# Computed side-chain changes in a helical minibinder against an IclR family transcriptional regulator

The target was an IclR family transcriptional regulator from Pseudodesulfovibrio sp. JC047, possibly only one domain of it. The binder was a 91-residue minibinder. Every structure and every binding outcome described here was computed; none was measured at the bench.

Target sequence: MAKLSSARRVLRVLSILKGNTIHGLSNGEIAKALDESPVNISRALDVLVDEGFSTKLDSGRYALGLQVAKIGYAHINELDMAERRINELRQRTMAGALN

Starting binder sequence: SNDDEPTETEKETIKLIKKLNNKLMKEKLSATLSFLSFTRAMVKNQGPDGPDVKELKKMGKKLLKKLEKKTKGNPKKKKVVKTLWKFYNEL

Modelled complex:
Amino acid sequence: MAKLSSARRVLRVLSILKGNTIHGLSNGEIAKALDESPVNISRALDVLVDEGFSTKLDSGRYALGLQVAKIGYAHINELDMAERRINELRQRTMAGALN
Amino acid sequence: SNDDEPTETEKETIKLIKKLNNKLMKEKLSATLSFLSFTRAMVKNQGPDGPDVKELKKMGKKLLKKLEKKTKGNPKKKKVVKTLWKFYNEL
């Protein structure tokens, strides 16, 4: 299989999990939805689970994993840092205007 | 001091900074809600004491404490953060 096709498959599997966070999807459901072999989907899921982007539920279905939430957490912290920098610029501008 | 009144450029700069701050705060509040919604989904999947849930709750609490500090003096945003705390406490 081509390297690019395998990488695209992993990303497509990750994308389909976005709408199925509570109940998750089975390997078979993912394979059917993406028109892929169960073996190819199993390999993609293994990659996602190994990297923490998916988690296997007790039901045997797959949902989004903790790593997705960590990316969101990091993004929120980056917004906080941007806000702090902007506020520093505002304080310097306000101090000059009100000085 | 009358000599220290802001210039037209300073007024425009202050307005743009305020606009950008409001946009960043809205994005931060929205992303925090998304994070808490993900945590709620994980509670349903793992139970309230699941290992991933415990980590997510710790992270959510840190986010909310930071937001609470930054909304001091803004009643609308403070109300949103209070609603987010209510969401968090019901996890």
């Amino acid at each position: 299989m081509a390297k690019l096709s395998s990488a695209r498959r992993v990303l497509r599997v990750l994308s389909i999990l976005k709408g199925n966070t509570i109940h998750g999807l089975s390997n078979g459901e993912i394979a059917k939805a993406l028109d892929e072999s169960p073996v190819n989907i199993s390999r993609a899921l293994d990659v996602l689970v190994d990297e923490g982007f998916s988690t296997k539920l007790d039901s045997g279905r797959y949902a989004l994993g903790l790593q997705v939430a960590k990316i969101g957490y990091a993004h929120i912290n980056e917004l906080d840092m941007a806000e702090r920098r902007i506020n520093e610029l505002r304080q310097r501008t306000m101090a000059g205007a009100l000085n | 001091s009358n000599d220290d009144e802001p210039t037209e450029t300073e007024k425009e700069t202050i307005k743009l900074i305020k606009k950008l701050n409001n946009k960043l705060m809205k994005e931060k509040l929205s992303a925090t809600l998304s994070f808490l919604s993900f945590t709620r989904a994980m509670v349903k999947n793992q139970g309230p004491d699941g290992p991933d849930v415990k980590e997510l709750k710790k992270m959510g609490k840190k986010l909310l404490k930071k937001l609470e500090k930054k909304t001091k003096g803004n009643p609308k945003k403070k109300k949103v953060v209070k609603t987010l705390w209510k969401f968090y406490n019901e996890l």

## The site and the starting interface

The target's site was built mostly from helices. Its greasy surface included L64, L66, A69, Y73, I76 and L79, with a charged patch at D80, E83 and R84. A loop at T21, I22 and H23 and strand residues T55, L57 and A63 completed it.

The binder covered this surface with two helices. From helix 2, F35 and F38 lay against A69, with F35 also reaching Y73 and F38 reaching L64. K28 formed salt bridges with the target's D80 and E83. From helix 3, L56 met L66, while L63 sat against Y73 and I76.

Mutations were tried one at a time, each on the running best, which at first was the starting design.

## Across the two binder helices

The first candidate carried A31->L. A31, on the binder's helix 2, rested against the target's I76. Versus the running best, the A31->L variant was predicted to be an equally good binder, so the starting design was kept. L31 still packed against I76. The larger side chain probably added little because the small alanine already made that contact.

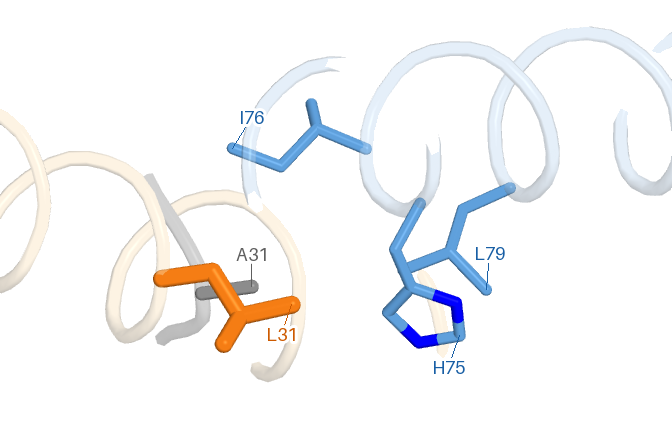
Close-up of A31->L, with the old side chain in gray, the new one in orange and the target's H75, I76 and L79 in blue. Only one of the repeated predictions is pictured each time, with dashes for its possible hydrogen bonds; the text counts only contacts that most of the models share.

The next candidate was D52->L, on helix 3, where the aspartate lay against the target's L66. With this mutation, binding was expected to decrease relative to the running best, and the starting design stayed in place. L52 kept the contact with L66. Pairing two greasy side chains would normally look favorable, so the contacts did not explain the loss.

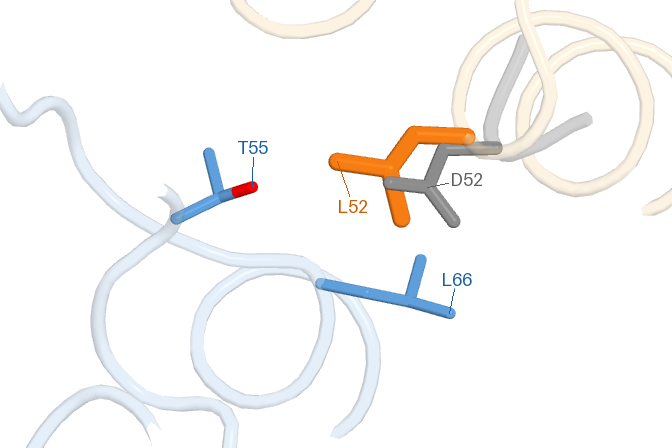
Close-up of D52->L, with the target's T55 and L66.

L63->M followed, further along helix 3. L63 packed on the target's Y73 and I76. The mutation was predicted to impair binding, and it was not carried forward. M63 touched the same two residues, so the loss did not come from a missing partner; methionine's different shape may simply have filled the space less well.

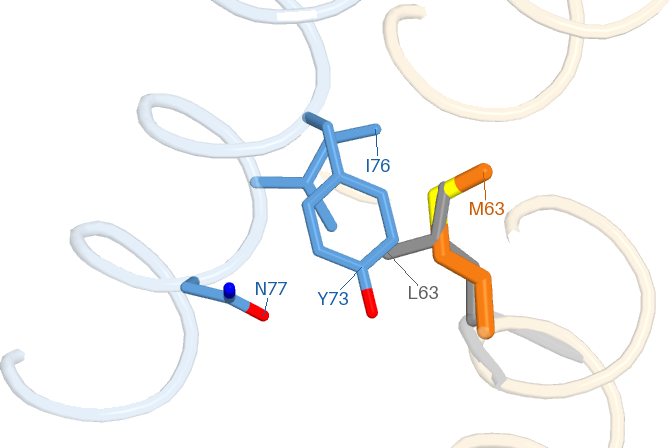
Close-up of L63->M, with the target's Y73, I76 and N77.

K70->M changed a lysine near the end of helix 3. The binder's K70 had no favorable contact of note and sat close to the target's R84, which carries the same positive charge. Judged against the running best, the K70->M variant's predicted hold on the target was looser, and the starting design remained. M70 packed on the target's E83. Relieving the like charges did not pay off here, perhaps because a greasy side chain was poorly matched to such a charged neighborhood.

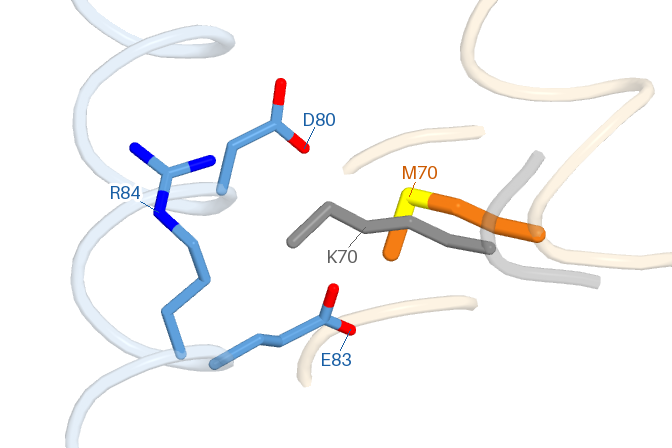
Close-up of K70->M, with the target's D80, E83 and R84.

E55->Q altered the middle of helix 3, where the binder's E55 formed a salt bridge with the target's K70. Versus the running best, the E55->Q variant was predicted to be the stronger binder, and it became the new running best. This was surprising on the contacts alone: Q55 only grazed the target's L66 and K70, and the salt bridge was gone. Elsewhere, the binder's D3 now packed on I22 and L24 on L79, but whether those shifts accounted for the gain was unclear.

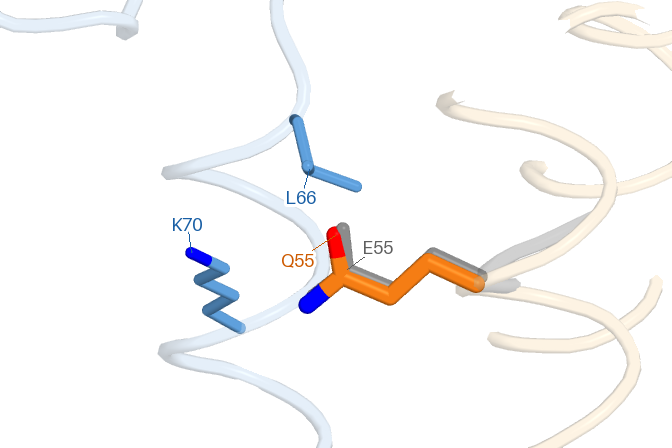
Close-up of E55->Q, with the target's L66 and K70.

## The N-terminal loop and the end of helix 3

D4->N was then tested on the E55->Q design. D4 lay in the binder's N-terminal loop and made only slight contact with the target's I22. Binding was expected to stay level with the running best, which did not change. N4 made the same slight contact. Removing the negative charge probably mattered little because the residue had so small a role at the interface.

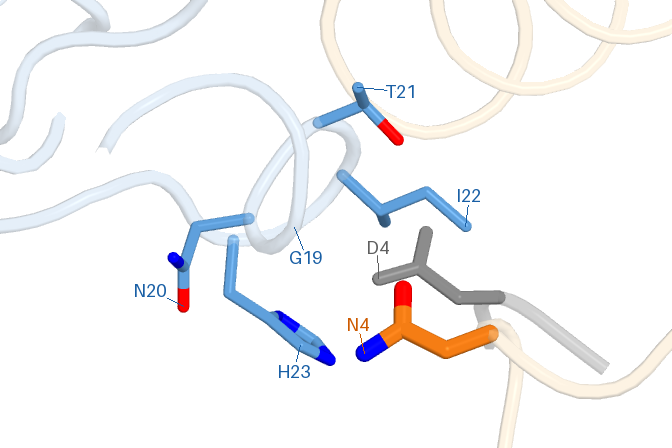
Close-up of D4->N, with the target's G19, N20, T21, I22 and H23.

K70->S returned to the end of helix 3, where the binder's lysine still sat near the target's R84. This mutation was not predicted to move binding in either direction, and the running best was retained. S70 was too short to keep any lasting contact with the target. Taken with K70->M, this suggests that losing the lysine was not itself costly at this stage, and that methionine's greasy character was the likelier problem, although the two were tried on different backgrounds.

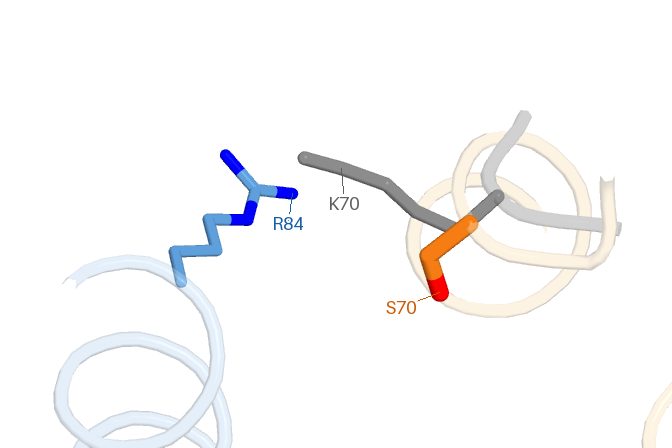
Close-up of K70->S, with the target's R84.

## The exposed edge and ends of helix 2

M42->R lay toward the end of helix 2, where M42 made only a glancing contact with the target's L64. Judged against the running best, the M42->R variant's predicted hold was firmer, and the mutation was carried forward together with E55->Q. The arginine side chain formed a hydrogen bond to the backbone of L64. The binder's N45 also gained one to the backbone of I22. A long, polar side chain probably suited this spot better because it could bond to the exposed backbone, which methionine could not.

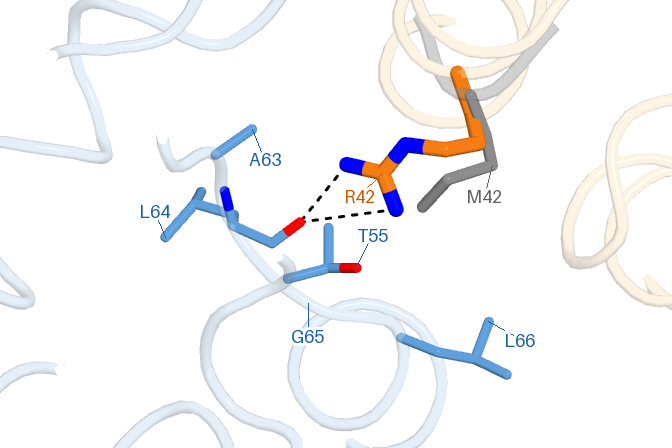
Close-up of M42->R, with the target's T55, A63, L64, G65 and L66.

K28->Y changed the other end of helix 2. K28 packed on the target's L79 and D80 and made salt bridges with D80 and E83. Versus the running best, the K28->Y variant was predicted to be the stronger binder, and it became the running best, now carrying E55->Q, M42->R and K28->Y. Y28 packed on I76, L79 and D80 and formed a hydrogen bond to D80. The binder's M25 and K70 also came to rest on E83. The likely advantage was that an aromatic ring covered more of the greasy surface while its hydroxyl kept a polar link to D80, making up for the lost salt bridges.

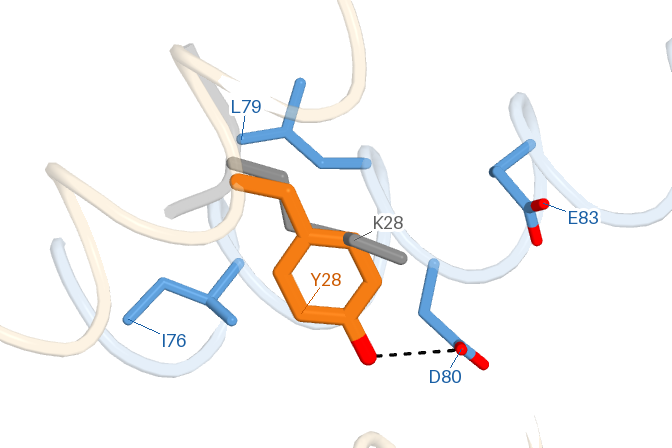
Close-up of K28->Y, with the target's I76, L79, D80 and E83.

N45->Q extended a helix 2 side chain that hydrogen-bonded to the backbone of the target's T21 and I22 and packed on L57. Binding was expected to stay level with the running best, so asparagine was kept. Q45 preserved both hydrogen bonds and the L57 contact, and added packing on I22; elsewhere, the binder's M59 lost its contact with the target's K70. The shared amide group probably explains why the two residues were interchangeable.

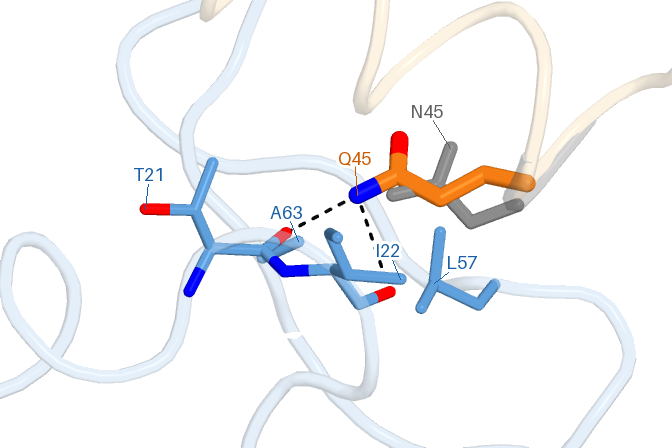
Close-up of N45->Q, with the target's T21, I22, L57 and A63.

## Helix 3 and the N-terminal loop

L63->D put a short, charged side chain where leucine packed on the target's Y73 and I76. The mutation was predicted to impair binding severely, and the running best stood. D63 only brushed Y73 and I76. The hydrogen bonds from the binder's Y28 to D80 and K66 to N77 disappeared, as did K70's packing on E83. A negative charge against a largely greasy surface was the probable cause.

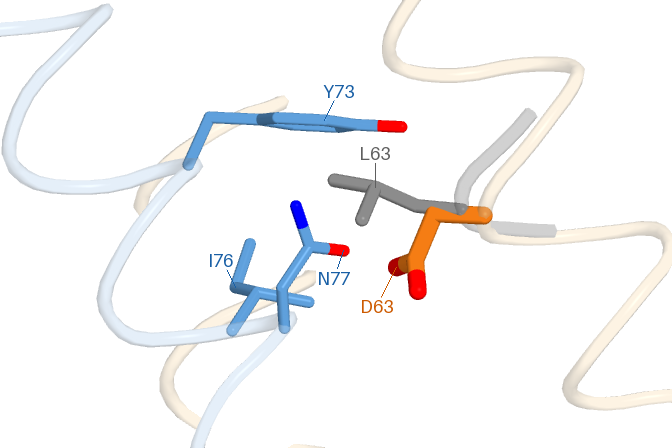
Close-up of L63->D, with the target's Y73, I76 and N77.

D3->H swapped a loop residue that touched the target's I22 and H23 only lightly. Judged against the running best, the variant's predicted hold was neither firmer nor looser, and D3 was retained. H3 made no lasting contact. The neighboring D4 now packed on T21 and hydrogen-bonded to both its side chain and its backbone, yet this brought no predicted gain. Position 3 was probably too marginal to matter much.

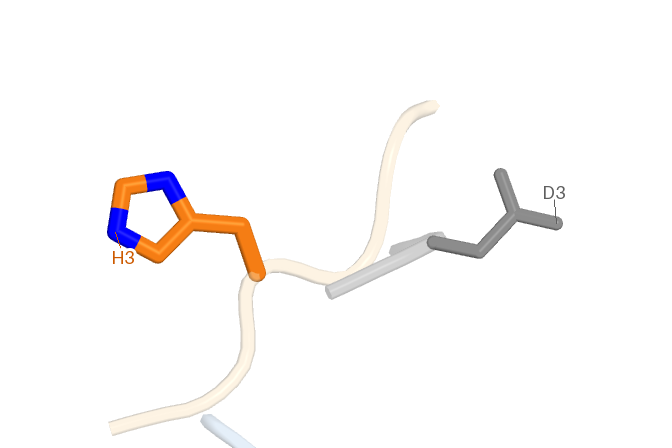
D3->H, with the old binder laid onto the new pose and no target residue close enough to be drawn.

D52->E lengthened the acidic side chain resting on the target's L66. Versus the running best, the D52->E variant was predicted to be the weaker binder, and aspartate stayed. E52 still packed on L66, while the binder's L24 lost its contact with L79. Charge was unchanged, so the extra length may have been unwelcome, though the contacts at position 52 itself gave no clear reason.

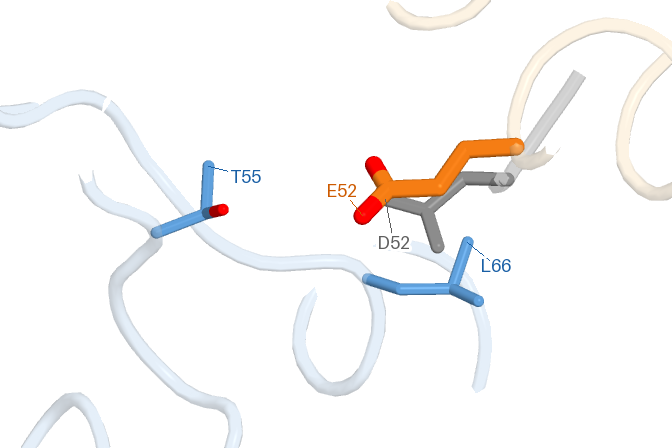
Close-up of D52->E, with the target's T55 and L66.

D3->Y placed a large aromatic residue in the same loop position, again replacing an aspartate with only light contacts to I22 and H23. Binding was expected to stay level with the running best, which was left unchanged. Y3 merely grazed the target's G19. Even a bulky ring found little to hold here, consistent with the result for histidine.

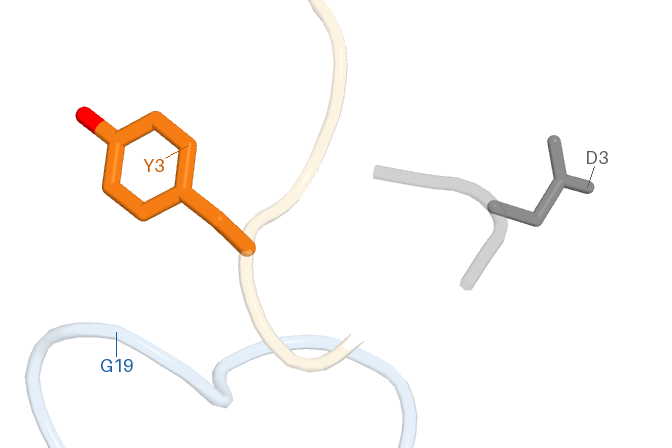
Close-up of D3->Y, with the old binder laid onto the new pose and the target's G19.

## The greasy middle of both helices

L63->E replaced the same leucine on Y73 and I76 with a longer acidic residue. The predicted effect was a large loss of binding, and the mutation was set aside. The modelled complex did not settle into a trustworthy arrangement, so no new contacts can be described. As with aspartate, a negative charge probably fitted this greasy spot badly, and the extra length did not rescue it.

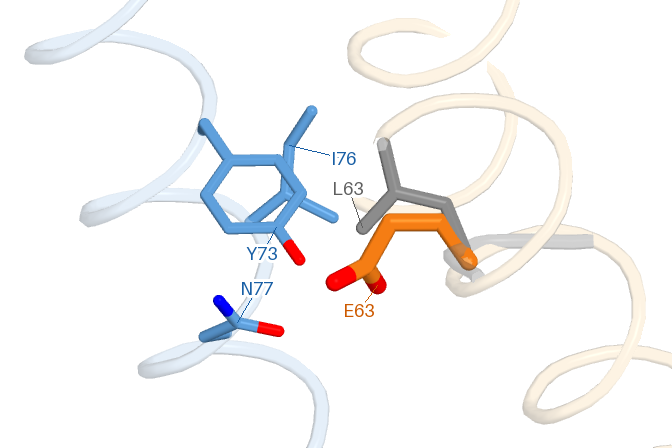
Close-up of L63->E, with the variant laid onto the earlier design's pose and the target's Y73, I76 and N77.

F38->N changed the helix 2 phenylalanine that packed on the target's L64 and A69. Judged against the running best, the F38->N variant's predicted hold was far looser, and phenylalanine was kept. N38 lost both partners and only skimmed T21, and the binder's L24 also came away from L79. A small polar side chain probably could not replace the greasy contact of the aromatic ring.

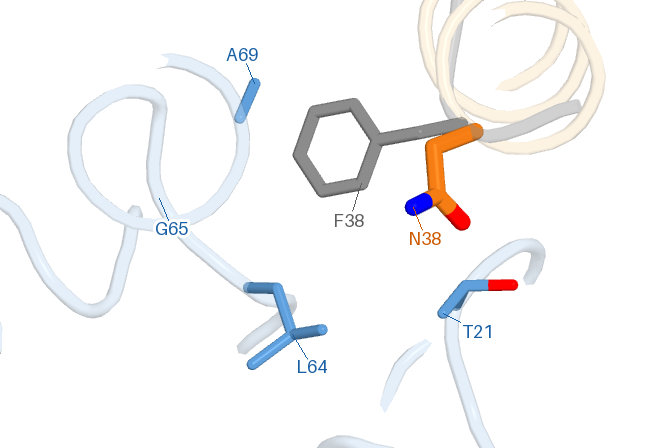
Close-up of F38->N, with the target's T21, L64, G65 and A69.

## The overall best design

The overall best was the design carrying E55->Q, M42->R and K28->Y. It was predicted to bind far better than the starting design, through a confidently modelled interface.

Final binder sequence: SNDDEPTETEKETIKLIKKLNNKLMKEYLSATLSFLSFTRARVKNQGPDGPDVKQLKKMGKKLLKKLEKKTKGNPKKKKVVKTLWKFYNEL

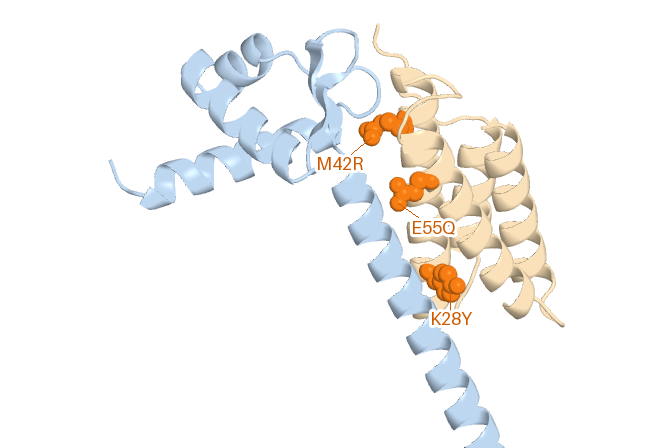
The whole final complex, with the target in pale blue, the binder in pale orange and the side chains that differ from the start as orange spheres.

## What this target wants from a binder

The predictions favor a greasy center held by two helices. Position 63 wanted leucine against Y73 and I76: methionine was predicted to be worse, and either acidic residue far worse. Position 38 wanted a large greasy side chain such as phenylalanine against L64 and A69, and asparagine should be avoided. At position 31, alanine and leucine served equally well against I76.

Around that center, polar groups helped where they had a definite partner. Tyrosine at position 28 combined ring packing with a hydrogen bond to D80, and arginine at position 42 reached the backbone of L64. At position 45, asparagine or glutamine could bond to the backbone of T21 and I22.

Some preferences were firmer than their explanations. Position 52 favored aspartate over leucine or glutamate, and position 55 favored glutamine over glutamate despite the lost salt bridge. At position 70, methionine is best avoided; serine was tolerated, but only before tyrosine was present at position 28. In the final model, the binder's K70 formed salt bridges with D80 and E83, which is a reason to keep it. The loop positions 3 and 4 accepted every change tried without a predicted gain, so they offer little leverage.